# Shaping a nanobody against a carboxymuconolactone decarboxylase family protein

The binder covers a patch of helices and loops on a carboxymuconolactone decarboxylase family protein from Bacilli. This surface mixes exposed hydrophobic side chains with acidic residues and arginines.

Target sequence: MFNDSKNEGSFLIDRLFGNDAEATRILLNGDFADVERYITEFSFGEVYMREGLNLEVREIITLTVLIAIGASKGQLRMHIKSLLKLGLSKKDVAEVIIQTLPNVGFPKVLDAIGVAKTVFSE

Starting nanobody sequence: EVQLQASGGGLVQPGGSLRLSCAASGITVRTYTMSWYRQAPGKQREVVATIFSGGTAFYQDSVEGRFTISRDMAKNTVYLQMNSLKPEDTAVYFCNARYNNGGIIRYWGQGTQVTVSS

In silico complex, binder last:
């Protein structure tokens, strides 16, 4: 019953997101438990744990993709907070969000700015 | 041939300190993700601390502030400095090396026993 990817992924999720990941865990309870397993084992236990990019770079990429697809405010909040936890300043996170304007456009980026300002004031 | 040789365990009183060492051969600790795991009797193995190749270190909540993972590139060795030890830190501690670029590679060291006795 060893699952190294589960242990590695769970540890990383806890360090990056802490209690913010609990809502997703609750959402995926029951019939969608396999989806939680895919997030833990594949996304975080494998892809995020790949060599070649530092964790902060991987989280920057994830935030930019989430902005581009119009992810929920909850998802944006989690990943903005994780970047701060990884050592980016509020100014650095603002630059990440601003950088998406040329290719994402204003409506989704303004939504991301709103979430970021809420996180920054906490 | 990859070998991870963990050492430095022992018996210590609560509040005491130990430094675990994991001497690596066959890999370079700079390029691998290095971790310390522990397993207490009757419990599952758990991650205690991880240091990524880029230098970012993460710690389990229960040890953060008390334990420090570090690397000595010249000795190709990873350390776990354990301060303010508590009885709940009693476990066998394992060194682990992980690399994932073109497939996942994992290496495990032999365990070293840490006993914190009140």
């Amino acid at each position: 019953m060893f699952n190294d990817s589960k242990n590695e992924g769970s540890f990383l999720i806890d360090r990056l997101f802490g209690n913010d990941a609990e809502a997703t865990r609750i959402l995926l309870n029951g019939d969608f438990a396999d989806v939680e397993r895919y997030i833990t084992e594949f996304s975080f236990g494998e892809v995020y744990m790949r060599e070649g990019l530092n964790l902060e770079v991987r989280e920057i990429i994830t935030l930019t993709v989430l902005i581009a697809i119009g992810a929920s405010k909850g998802q944006l909040r989690m990943h903005i907070k994780s970047l701060l936890k990884l050592g980016l300043s509020k100014k650095d996170v603002a630059e990440v969000i601003i950088q998406t304007l040329p290719n994402v456009g204003f409506p989704k980026v303004l939504d991301a700015i709103g979430v970021a300002k809420t996180v920054f004031s906490e | 041939e990859v070998q991870l040789q963990a050492s430095g365990g022992g018996l210590v009183q609560p509040g005491g300190s130990l430094r675990l060492s994991c001497a690596a051969s066959g890999i370079t600790v700079r390029t691998y993700t290095m971790s310390w795991y522990r397993q207490a009797p009757g419990k599952q193995r758990e991650v205690v601390a991880t240091i990524f190749s880029g230098g970012t270190a993460f710690y389990q909540d229960s040890v953060e502030g008390r334990f420090t993972i570090s690397r000595d590139m010249a000795k190709n060795t990873v350390y776990l400095q354990m301060n303010s030890l508590k009885p709940e830190d009693t476990a066998v501690y394992f060194c682990n090396a992980r690399y994932n670029n073109g497939g996942i590679i994992r290496y495990w060291g032999q365990g070293t026993q840490v006993t914190v006795s009140s």

All structures and outcomes here are computed predictions, plausible but untested by experiment. Numbering runs sequentially along each chain, not by an antibody scheme. Each design makes its swaps on the working design, the best binder so far, and is compared with it.

## 1. F58E and N101V

Do F58E and N101V compromise binding relative to the starting design?

Result: Yes, severely, according to the prediction.

The binder's F58, in CDR2, rests against target F11, L12, R15, L16, L55 and L86, while its N101, in CDR3, grazes target R50 and E51. The variant has no reliable placement. Putting a charge in a largely hydrophobic patch is a likely cause, though N101V may contribute.

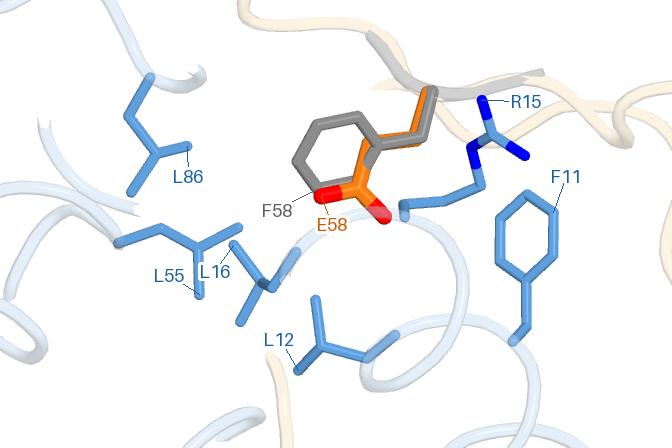
F58E laid onto the earlier pose, with the old side chain gray, the new one orange and target residues, including F11, L12 and R15, blue. Throughout, dashed lines are the polar contacts of just the one model drawn; the description keeps to bonds found in a majority of the models.

## 2. R98I

Is R98I positive, negative or null for affinity?

Result: Strongly negative, the model predicts.

In CDR3, the binder's R98 forms a salt bridge with target E8, lies against M49 and hydrogen-bonds to the backbone of G45 and M49. With isoleucine, the binding mode becomes uncertain, probably because this short, nonpolar side chain cannot supply those polar links.

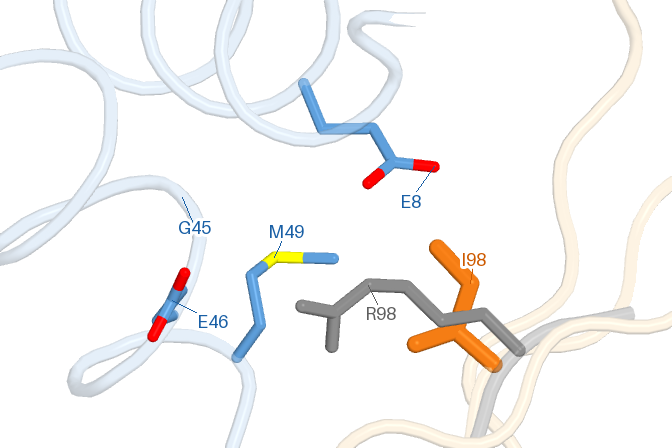
R98I beside target E8, G45, E46 and M49.

## 3. F52L and Y99Q

Would F52L with Y99Q compromise the binder's hold?

Result: Yes, the predicted hold is far weaker.

The binder's F52, in CDR2, covers target M49 and L55, and its Y99, in CDR3, leans on target E51. Without these rings, no dependable complex emerges. Lost packing surface may explain this, but neither swap can be singled out.

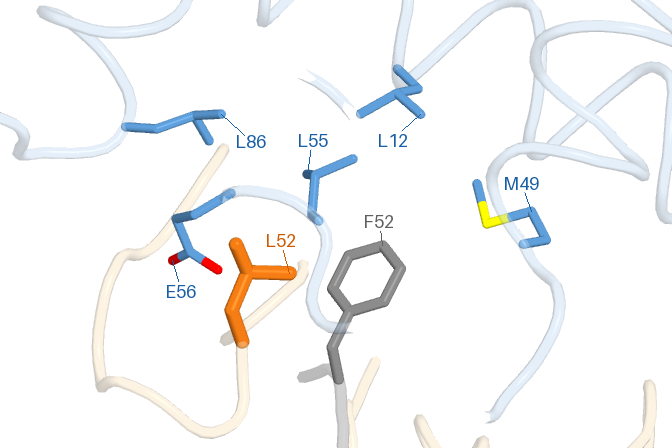
F52L among target residues including M49 and L55.

## 4. R106Y

Should we expect R106Y to boost binding?

Result: No, a steep decline is expected.

The binder's R106, in CDR3, makes salt bridges with target D4 and E8 and a hydrogen bond with S5. The tyrosine variant cannot be placed with confidence, which suggests that this acidic corner needs a positive partner.

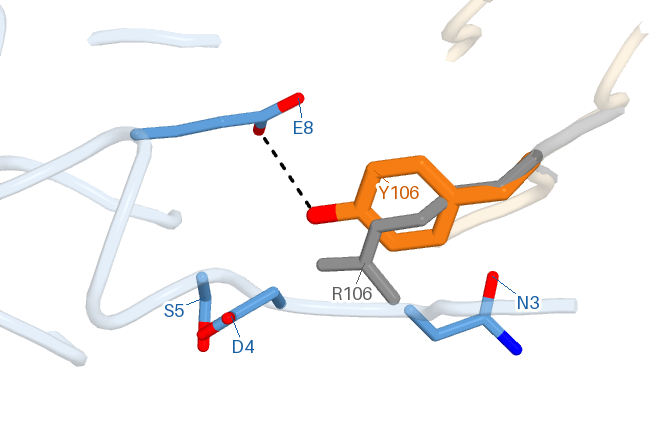
R106Y near target N3, D4, S5 and E8.

## 5. T50S and Y99H

Which way, if any, does binding move with T50S and Y99H?

Result: Downward: modelled binding deteriorates.

Binder position 50, in CDR2, only brushes target F11 with either side chain, and the binder's H99 sits against target E51 as the tyrosine does. These contacts do not explain the decline.

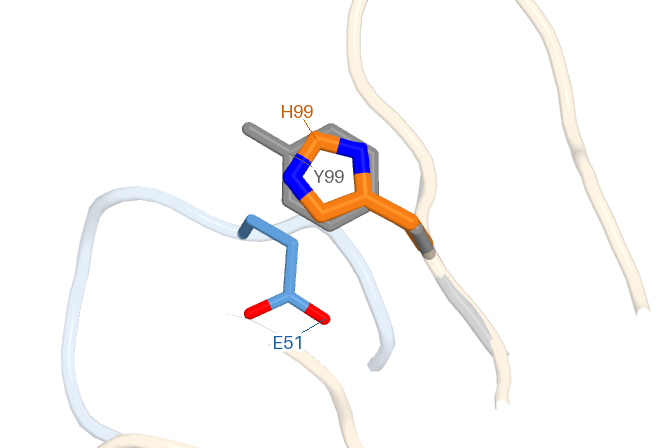
Y99H next to target E51.

## 6. F58L

Does F58L compromise binding relative to the working design?

Result: No, it is a predicted improvement, and F58L is carried forward.

Leucine keeps contact with target F11 and R15 but gives up L12, L16, L55 and L86. In the binder's framework, V47 now meets target N7, and D61 is no longer near the like-charged target D14. A smaller hydrophobic side chain may let the nanobody settle more comfortably.

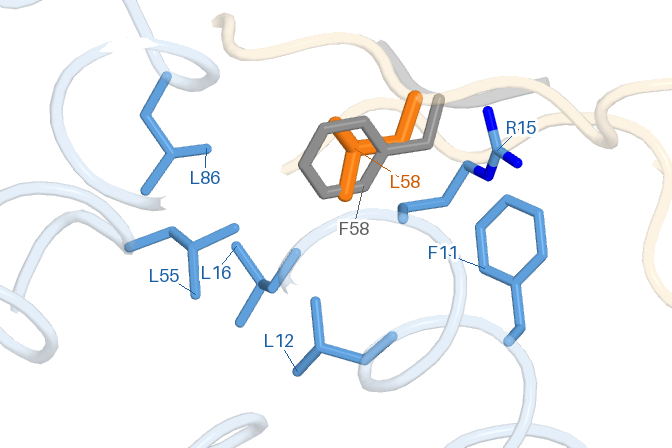
F58L with target F11, L12, R15, L16, L55 and L86.

## 7. R106N

How does R106N rate for affinity: positive, negative or null?

Result: Negative, by a wide computed margin.

Asparagine makes no lasting contact where arginine engages target D4, S5 and E8. The binder's R98 also loses its salt bridge to target E8 and its packing against M49, although binder Y37 gains a hydrogen bond to E8. Asparagine seems to lack the necessary reach and charge.

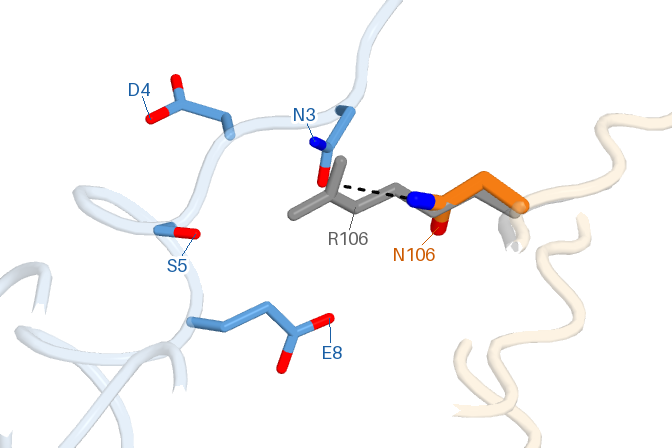
R106N alongside target D4, S5 and E8.

## 8. Y59Q and N100K

Would Y59Q with N100K loosen the binder's hold?

Result: Yes, it is predicted to loosen.

Binder position 59, in CDR2, keeps its backbone hydrogen bond to target R15. In CDR3, the lysine loses asparagine's hydrogen bond to the target's E46 backbone and brings positive charge near target R50. Binder T33 and S53 also lose hydrogen bonds to target E51. Repulsion is a plausible cause, though the lysine is not tested alone.

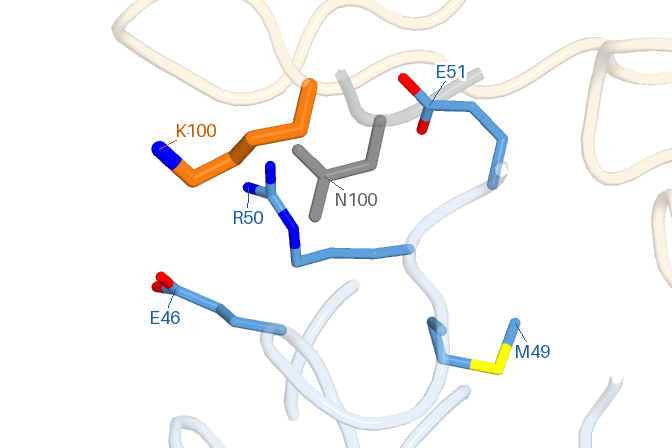
N100K near target E46, M49, R50 and E51.

## 9. F52L

Should F52L on its own boost binding?

Result: No, a decline is expected.

Leucine still touches target M49 and L55, but binder V47 leaves target N7 and binder S53 loses its hydrogen bond to target E51. A broad aromatic ring may support the surrounding interface better than a branched side chain.

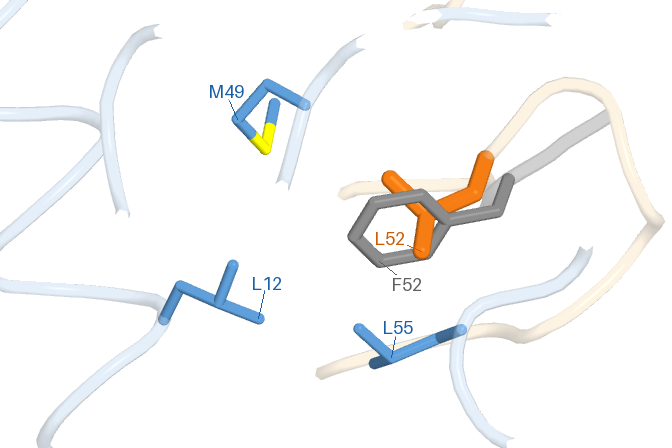
F52L beside target L12, M49 and L55.

## 10. Y59H

In which direction, if any, does Y59H shift binding?

Result: Neither: predicted binding is about the same, and the swap is not kept.

The hydrogen bond to target R15 persists, and binder Y37 gains one to target E8. Position 59 binds through its backbone, which probably explains the tolerance.

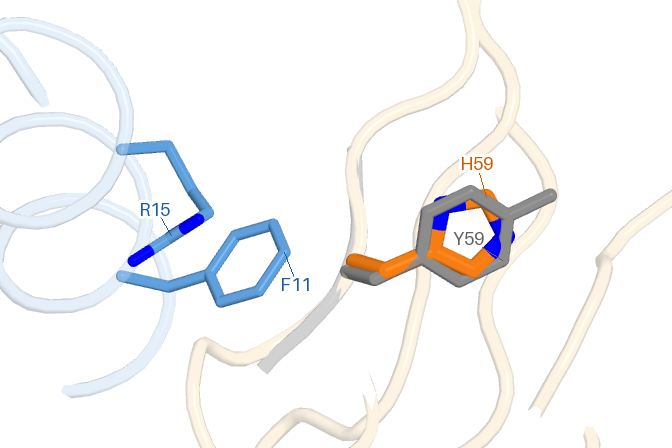
Y59H with target F11 and R15.

## 11. R106Y

Does R106Y compromise binding now that the working design carries L58?

Result: Yes, the modelled loss is large.

This time tyrosine finds a place against target F2, N3 and E8, hydrogen-bonding to E8 and the backbone of D4. Arginine's salt bridges are gone, however, and neutral contacts apparently cannot replace them.

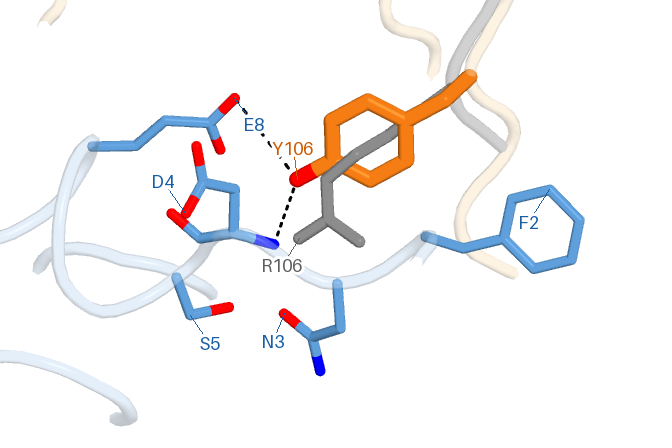
R106Y among target F2, N3, D4, S5 and E8.

## 12. F52Y and N100T

Are F52Y and N100T together positive, negative or null for affinity?

Result: Positive, by prediction, and both join the working design.

The binder's Y52 preserves aromatic packing against target M49 and L55. Its T100 keeps a backbone hydrogen bond to target E51 but drops asparagine's contacts with E46 and R50. Binder T33 and S53 also lose their hydrogen bonds to target E51. The contacts do not account for the gain, and neither swap can take sole credit.

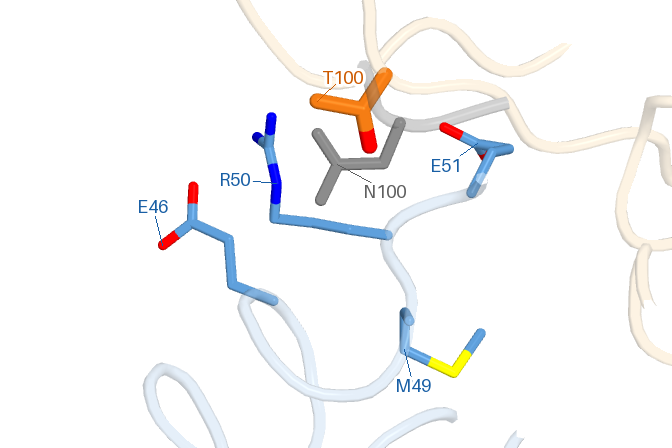
N100T beside target E46, M49, R50 and E51.

## 13. Y52S and Y99V

Would Y52S with Y99V weaken the hold on the target?

Result: Yes, the computed hold weakens greatly.

Serine loses the ring's contacts with target M49 and L55, and valine only skims target E51. New contacts elsewhere, including a salt bridge from binder R45 to target D4, do not compensate. As in design 3, removing both rings probably costs too much packing.

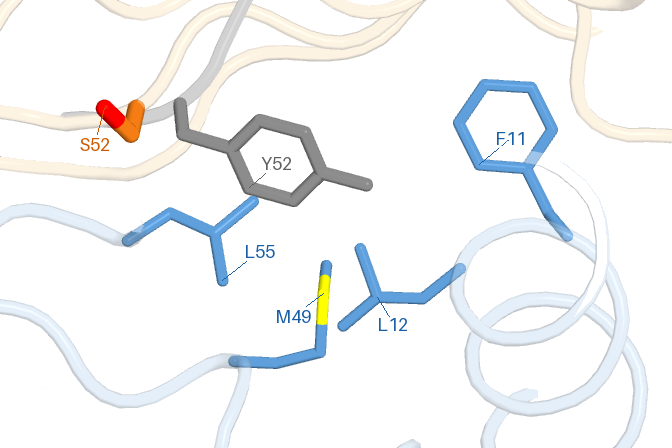
Y52S near target F11, L12, M49 and L55.

## 14. Y59L and R98Y

Should we expect a boost from Y59L and R98Y?

Result: Yes, a boost is predicted, and both swaps are carried forward.

The binder's L59 retains the backbone hydrogen bond to target R15. Its Y98 gives up the salt bridge to target E8 but lies against E8 and M49, still hydrogen-bonding to the G45 backbone. Binder N101 gains packing against target E51, while binder R106 trades its salt bridge with target D4 for a hydrogen bond to that residue's backbone.

Unlike isoleucine, tyrosine offers both reach and a hydrogen-bond donor, which may matter more here than charge. Its share of the gain cannot be separated from that of Y59L.

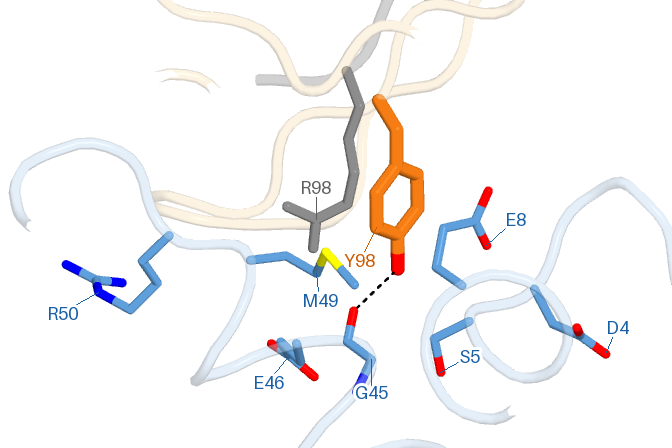
R98Y among target residues including E8, G45 and M49.

## 15. R30N and T56D

Which way, if any, do R30N and T56D move binding?

Result: No clear change is predicted, so the working design stands.

In CDR1, R30N removes only a glancing contact with target E51. In CDR2, aspartate loses threonine's hydrogen bond to target E56 and sits near its negative charge, but gains a hydrogen bond to the backbone of target L55. These effects may cancel.

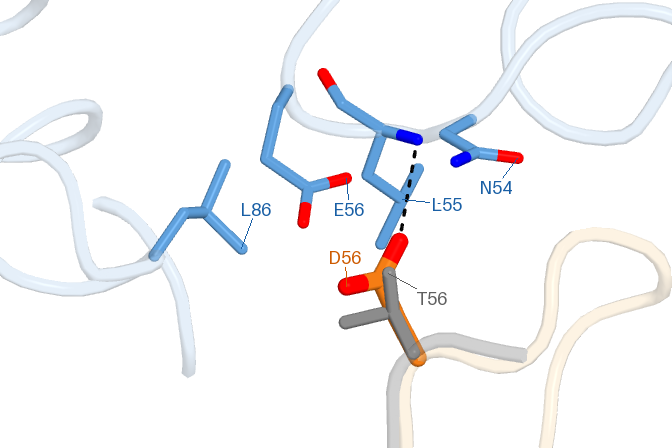
T56D with target N54, L55, E56 and L86.

## 16. T100I

Does T100I compromise binding relative to the working design?

Result: Yes, predicted binding falls sharply.

In the current working design, the binder's T100 hydrogen-bonds to the backbone of target E46 and R50. Isoleucine touches both residues but makes neither bond, and binder N101 loses its hydrogen bond to the target's E51 backbone. Both side chains are beta-branched, so the missing hydroxyl or the extra bulk is the likely cause.

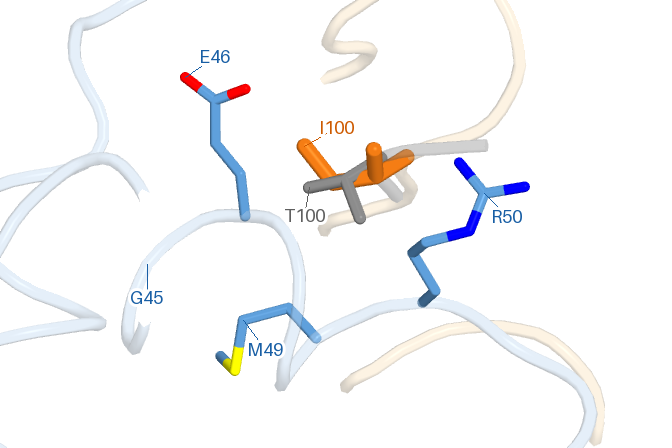
T100I beside target G45, E46, M49 and R50.

## 17. S53G and N96E

Do S53G and N96E rate as positive, negative or null for affinity?

Result: Strongly negative, in the model.

Binder S53, in CDR2, lightly touches target R50, E51 and G52, while binder N96, in CDR3, just reaches target E8. The variant has no trustworthy placement. Glutamate might repel E8, and glycine might loosen CDR2, but such faint contacts leave the cause open.

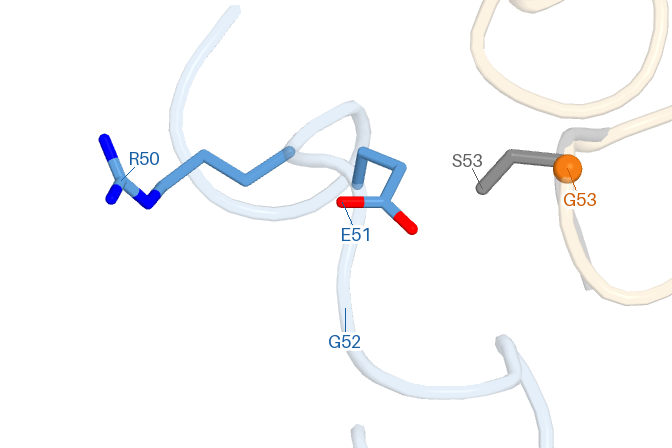
S53G laid onto the earlier pose, near target R50, E51 and G52.

## What this target wants from a binder

The best overall is design 14, which carries F52Y, F58L, Y59L, R98Y and N100T. It is predicted to bind far better than the starting nanobody, with a confidently modelled interface.

Final sequence: EVQLQASGGGLVQPGGSLRLSCAASGITVRTYTMSWYRQAPGKQREVVATIYSGGTALLQDSVEGRFTISRDMAKNTVYLQMNSLKPEDTAVYFCNAYYTNGGIIRYWGQGTQVTVSS

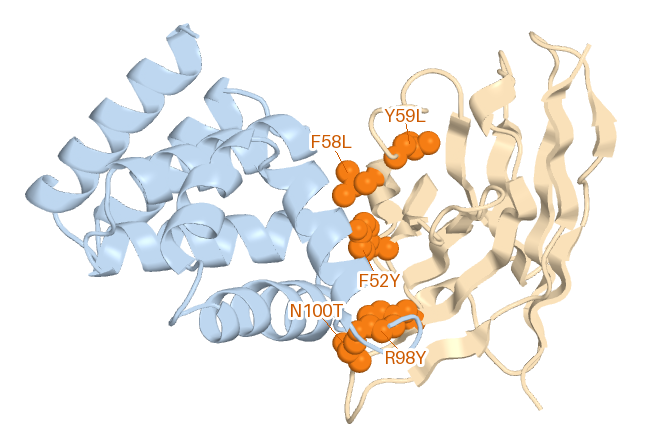
The final complex, with the target pale blue, the binder pale orange and side chains that differ from the start as orange spheres.

In the binder's CDR2, the predictions favor hydrophobic side chains matched to each site: an aromatic ring at 52 over target M49 and L55, and leucine rather than phenylalanine at 58 against target F11 and R15. Binder position 59 works through its backbone and appears more tolerant. Nearby, framework D61 and E64 form salt bridges with target R15, though no swap tests them.

In CDR3, the predictions favor arginine at 106, facing target D4 and E8. Binder position 98 suits a long side chain that covers target M49 and donates a hydrogen bond to the G45 backbone. Position 100 suits a small, neutral, polar residue that bonds to the target's backbone. Tyrosine at 99, against target E51, looks worth keeping, although it is only ever replaced alongside another swap.

The predictions argue against neutral replacements at binder position 106, isoleucine at 98 or 100, and losing the ring at 52. Less certainly, because the evidence comes from paired swaps, they also disfavor new charges in the hydrophobic patch around target F11 or beside the like charges of target R50 and E8.